Engineer: The target is a YopX protein domain-containing protein from Kurthia: MFKIEFIEEGISIRKIILKNLKTCTEEICFDHTMLLSFRNFRFMEIGETYCCKLFLSGKVTADGETYRFNRYVSIGTQHFCEIVNFKGDIYYIEDFHMKNHCKFIRFHVERKDLIQVGEIIHPILSE

The starting nanobody, numbered sequentially along its chain, is: QVQLQESGGGLVQPGGSLRLSCAASGLIFSLTIASWYRQAPGKERELVATTGRSGSTTQYADSVKGRFTISRDNAKNTVSLQMNSLKPEDTAVYYCNLTSYYLIDLTYYWGQGTQVTVSS

Analyst: All structures and binding changes here are computed from each variant's modelled interface, not measured.

Engineer: How does I33P+L103W change binding?

Analyst: It erodes predicted binding. In the parent, CDR1's I33 touches target E127, and CDR3's L103 sits against target F55, Q78, F80 and E94. The variant has no reliable placement, so either a distorting proline or an oversized tryptophan could be responsible.

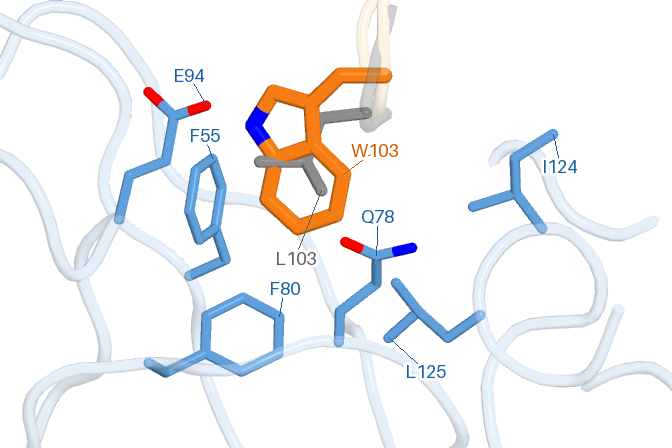
L103W beside target F55, Q78, F80 and E94, with the old side chain gray, the new one orange and target residues blue. The close-ups each come from a single predicted structure, whose polar contacts are dashed; a bond that most other predictions lack is treated as absent in the text.

Engineer: Does L103A+Y108Q make the binder stickier?

Analyst: No, it is predicted to be less sticky, and its position is uncertain. Alanine shortens L103, while glutamine replaces a CDR3 ring that meets target S12 and L35 and hydrogen-bonds to the target's H32 backbone. Both plausibly sacrifice nonpolar contact.

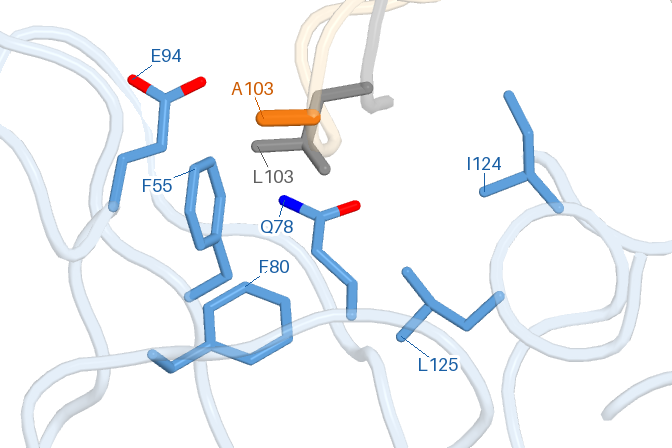
L103A near target F55, Q78, F80 and E94.

Engineer: Would Q59S+L106R mature affinity?

Analyst: No, predicted affinity falls, with no dependable pose. CDR2's Q59 hydrogen-bonds to target S37 and the F38 backbone, which serine may be too short to reach. Arginine brings charge where CDR3's L106 nestles against target H32, L36 and I124.

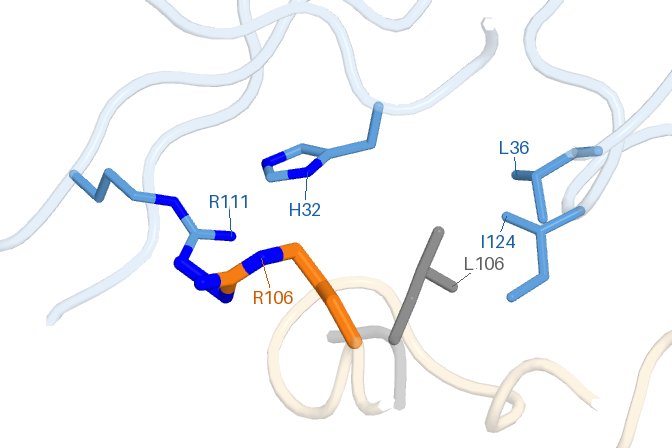
L106R with target H32, L36, R111 and I124.

Engineer: What does G52S+Y102L do to complex formation?

Analyst: It is predicted to be disfavoured. CDR2's G52 only grazes target E127, while CDR3's Y102 makes a hydrogen bond to target E94 that a leucine side chain cannot. Without a settled pose, the cause stays open.

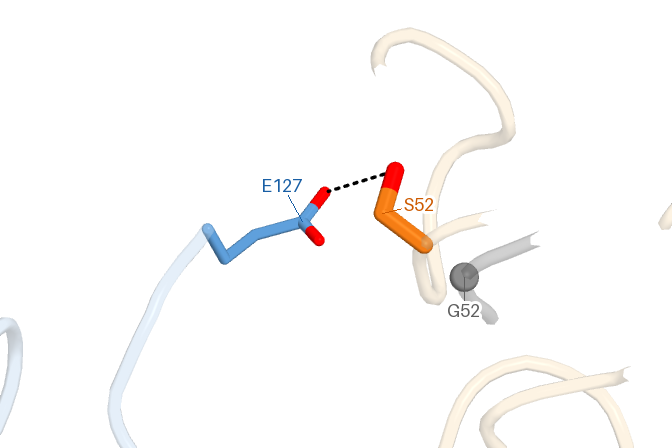
G52S near target E127.

Engineer: Does Y102F+D105E make the association less stable?

Analyst: Yes, it is modelled as less stable, with no trustworthy placement. Phenylalanine lacks Y102's hydroxyl, and glutamate lengthens the CDR3 side chain that forms a salt bridge with target R111. Either could upset the polar pairing.

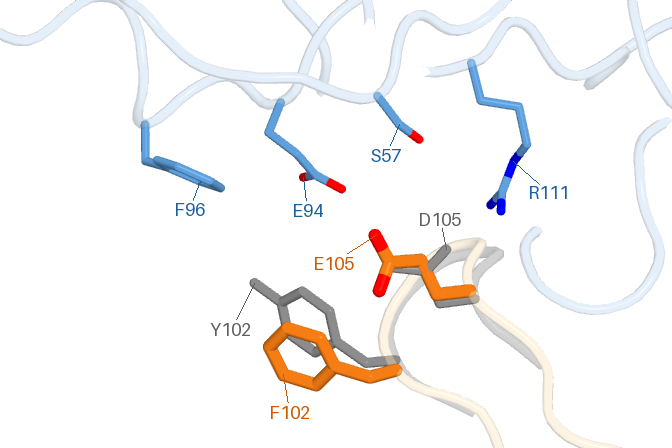
Y102F+D105E with target S57, E94, F96 and R111.

Engineer: What is the effect of T57N+D105K on binding?

Analyst: It boosts predicted binding and becomes the parent. Binder position 105 swaps its salt bridge with target R111 for one with E94, so either charge can find a partner. CDR2's position 57, previously without steady contact, now brushes target E127, while binder L106 loses target L36. Neither edit can be credited alone.

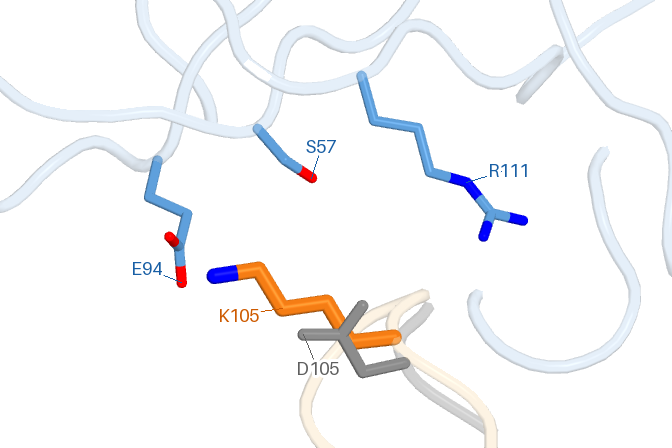
D105K with target S57, E94 and R111.

Engineer: Is the binder stickier with Q59F+Y102M?

Analyst: No, it is predicted to be far less sticky, and no clear pose emerges. The replacements lack the groups that hydrogen-bond to target S37, the F38 backbone and E94, which may explain the drop.

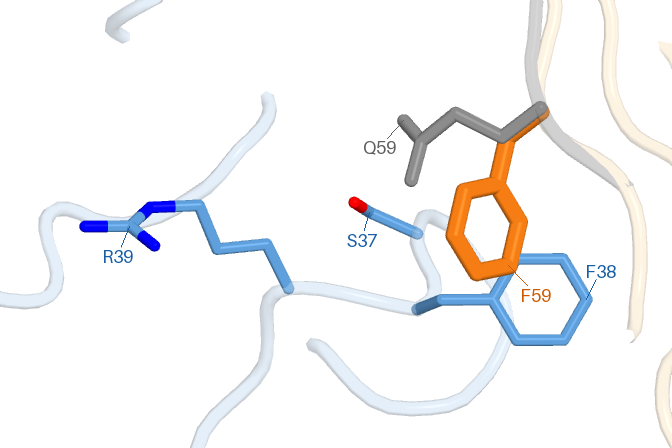
Q59F, overlaid on the parent's pose, with target S37, F38 and R39.

Engineer: Does R53K count as affinity maturation?

Analyst: No, predicted affinity stays about flat, so the parent stands. CDR2's R53 only skims target E127, and lysine keeps the charge without any steady contact. Elsewhere, binder L106 regains target L36 and binder I33 loses target I124.

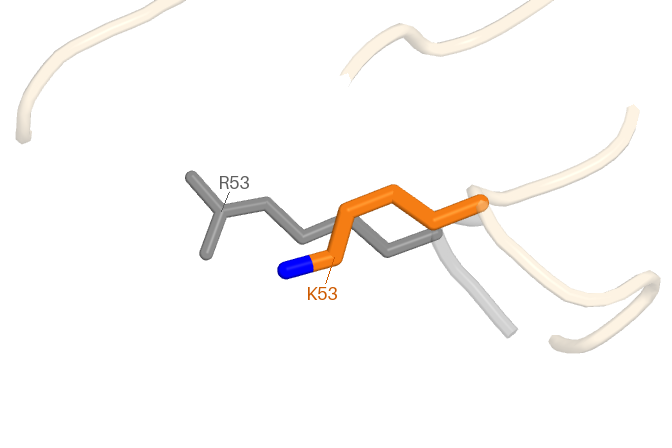
R53K, with no target residue close enough to draw.

Engineer: How does complex formation respond to Y101N?

Analyst: It is predicted to be disfavoured, and the pose becomes uncertain. CDR3's Y101 rests on target I124, and a small polar asparagine probably cannot replace that contact in this parent.

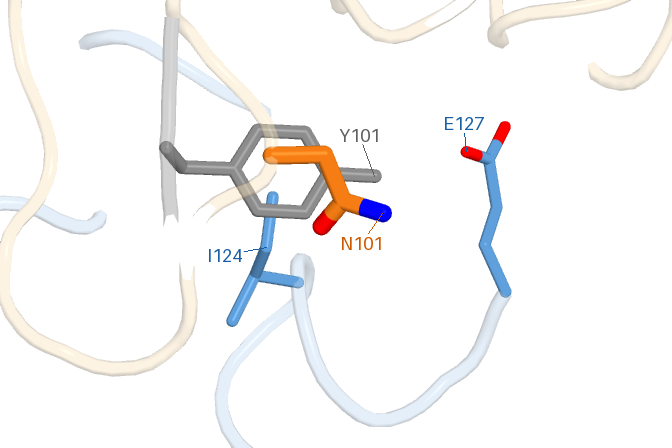
Y101N near target I124 and E127.

Engineer: Does I33F destabilize the association?

Analyst: Yes, predicted stability drops. The parent's I33 leans on target I124. Phenylalanine is also hydrophobic, so its bulk or shape may be the problem, though no reliable pose shows how.

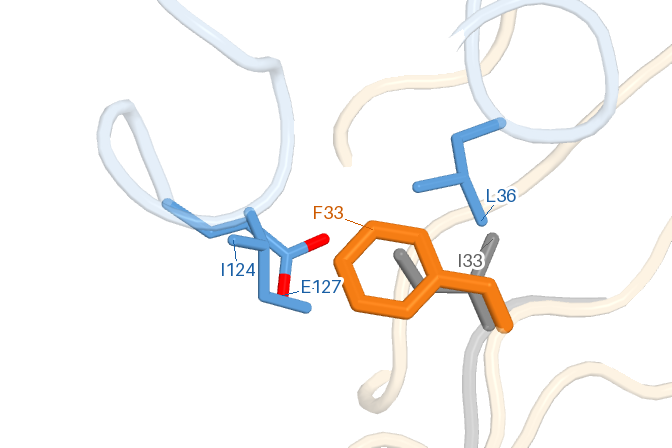
I33F with target L36, I124 and E127.

Engineer: Briefly, how does T50I+Y108L alter binding?

Analyst: It strengthens predicted binding, and both edits carry forward. CDR2's position 50 trades a hydrogen bond to the target's L36 backbone for packing against L36 and F38. Binder L108 keeps target L35 but gives up S12 and H32. Binder L106 regains target L36, while binder I33 and L106 lose target I124 and K105's salt bridge disappears. Better coverage of the hydrophobic stretch may outweigh those losses.

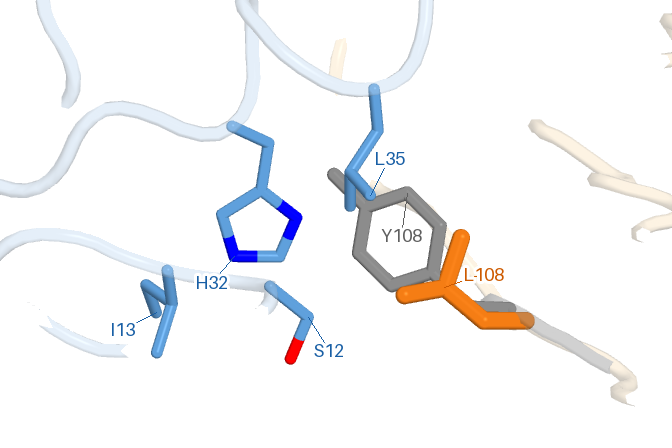
Y108L with target S12, I13, H32 and L35.

Engineer: Does Q59T+Y102L add stickiness?

Analyst: No, the binder is predicted to be much less sticky. Its T59 still touches target F38 but loses the hydrogen bonds there and at S37, and its L102 lets go of target E94. These polar anchors appear important, though their shares can't be separated.

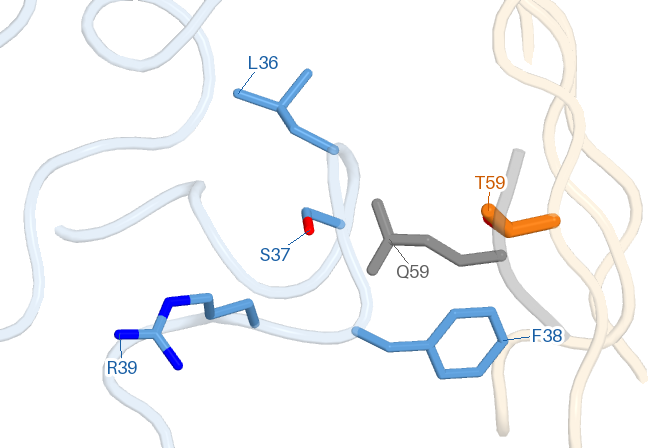
Q59T with target L36, S37, F38 and R39.

Engineer: Is I104F an affinity-maturing edit?

Analyst: Yes, predicted affinity rises, giving a new parent. This CDR3 position keeps the same target neighbours, F55, D113, I115, H122 and L125, so the larger ring presumably fills the space better. The gain comes despite binder Y102 losing its hydrogen bond to target E94 and binder L103 leaving target Q78.

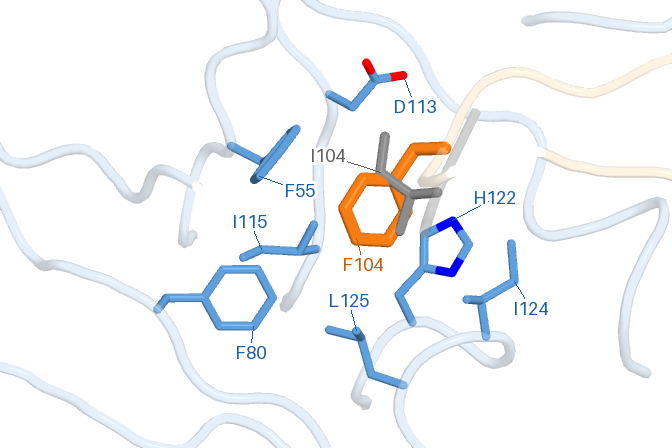
I104F among target F55, F80, D113, I115, H122, I124 and L125.

Engineer: What is the outlook for complex formation with I50Y+L106S?

Analyst: It is predicted to be disfavoured. Binder Y50 keeps target L36, swaps F38 for S37 and hydrogen-bonds to E127. Binder S106 hydrogen-bonds to target H32 but abandons L35 and L36. Binder R53 and L47 gain contacts, while Q59 loses its bond to target S37. The new polar contacts apparently don't repay these losses.

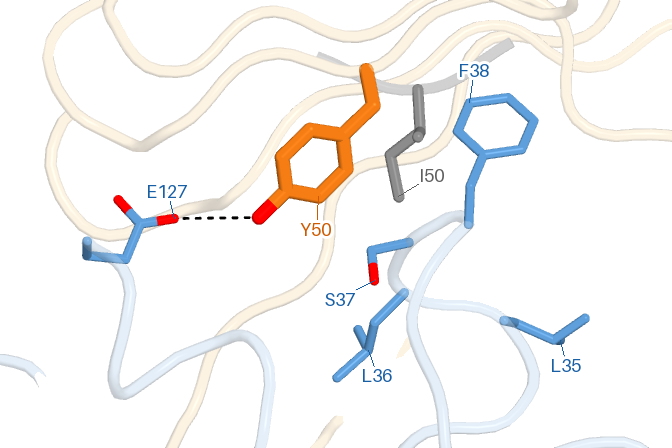
I50Y with target L35, L36, S37, F38 and E127.

Engineer: Is the association less stable with R53K+T99I?

Analyst: No, it is modelled as more stable, and both edits stay. CDR3's T99 hardly reaches target L36, whereas isoleucine presses against L35 and L36. Binder Y102 also recovers its bond to target E94. Binder K53 only brushes target E127, and R53K alone is neutral in an earlier parent, so T99I is the likelier cause.

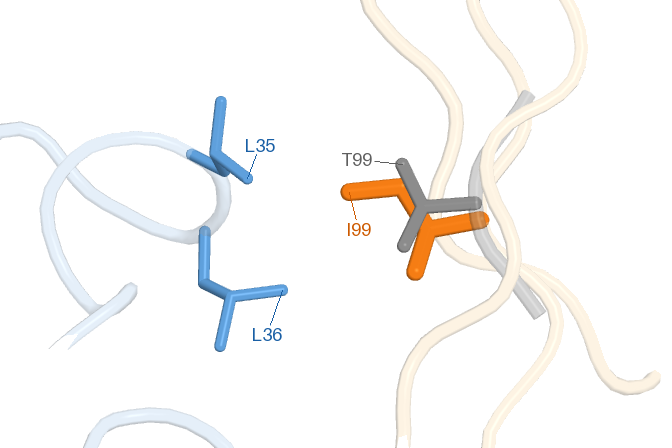
T99I beside target L35 and L36.

Engineer: How does S100E+Y101N+K105D affect binding?

Analyst: It improves predicted binding, and all three CDR3 edits join the parent. Binder position 100 has no steady contact before or after. N101 largely withdraws from target I124, which binder F104 now reaches, and position 105 goes from no steady partner to grazing target R111. The contacts don't clearly explain the gain. Y101N alone hurts an earlier parent, so its effect may depend on its neighbours.

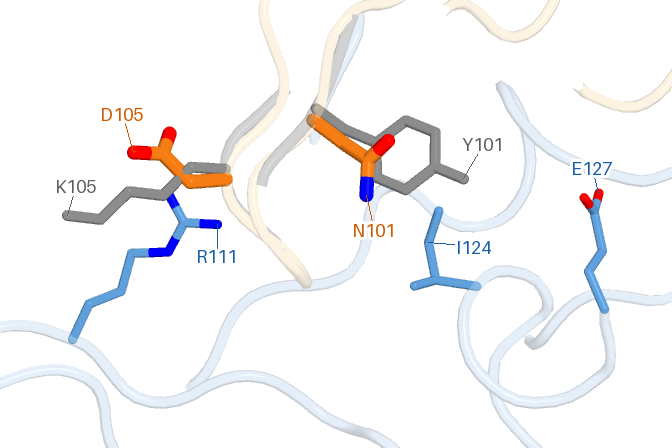
Y101N+K105D with target R111, I124 and E127.

Engineer: Does L106N make the binder stickier?

Analyst: No, it is predicted to be far less sticky. Leucine lies snugly against target H32 and L36, which asparagine scarcely touches. Binder Y102 also loses target E94 and Q59 packs less on target S37, although framework Y37 gains target L35. The leucine probably helps seat the whole loop.

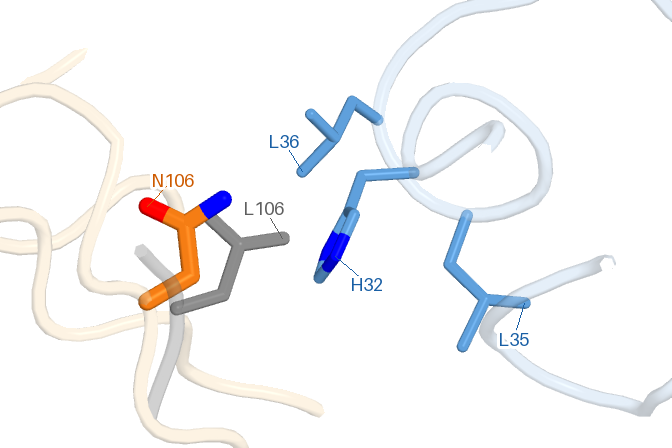
L106N with target H32, L35 and L36.

Engineer: Which design is best overall, and what does this target want?

Analyst: The best carries T50I+R53K+T57N+T99I+S100E+Y101N+I104F+Y108L, with D105 restored. It is predicted to bind far better than the start, with a confidently modelled interface: QVQLQESGGGLVQPGGSLRLSCAASGLIFSLTIASWYRQAPGKERELVAITGKSGSNTQYADSVKGRFTISRDNAKNTVSLQMNSLKPEDTAVYYCNLIENYLFDLTLYWGQGTQVTVSS

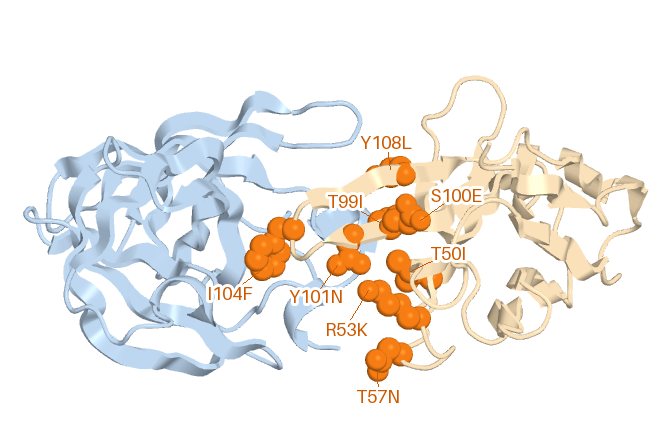
The final complex, with the target pale blue, the binder pale orange and side chains that differ from the start as orange spheres.

Analyst: The predictions favour aliphatic side chains over target L35 and L36, supplied by binder I50, I99, L106 and L108, with framework L47 and A61 against target F38. They favour phenylalanine at binder 104, among target F55, F80, I115, H122, I124 and L125, and leucine beside it at 103.

They also favour keeping binder Q59, bonded to target S37 and the F38 backbone, and binder Y102, bonded to target E94, although those positions change only alongside other edits. Charge at binder 105 seems flexible. The predictions argue against polar or charged residues at binder 106, phenylalanine at 33, and replacing Q59 and Y102 together.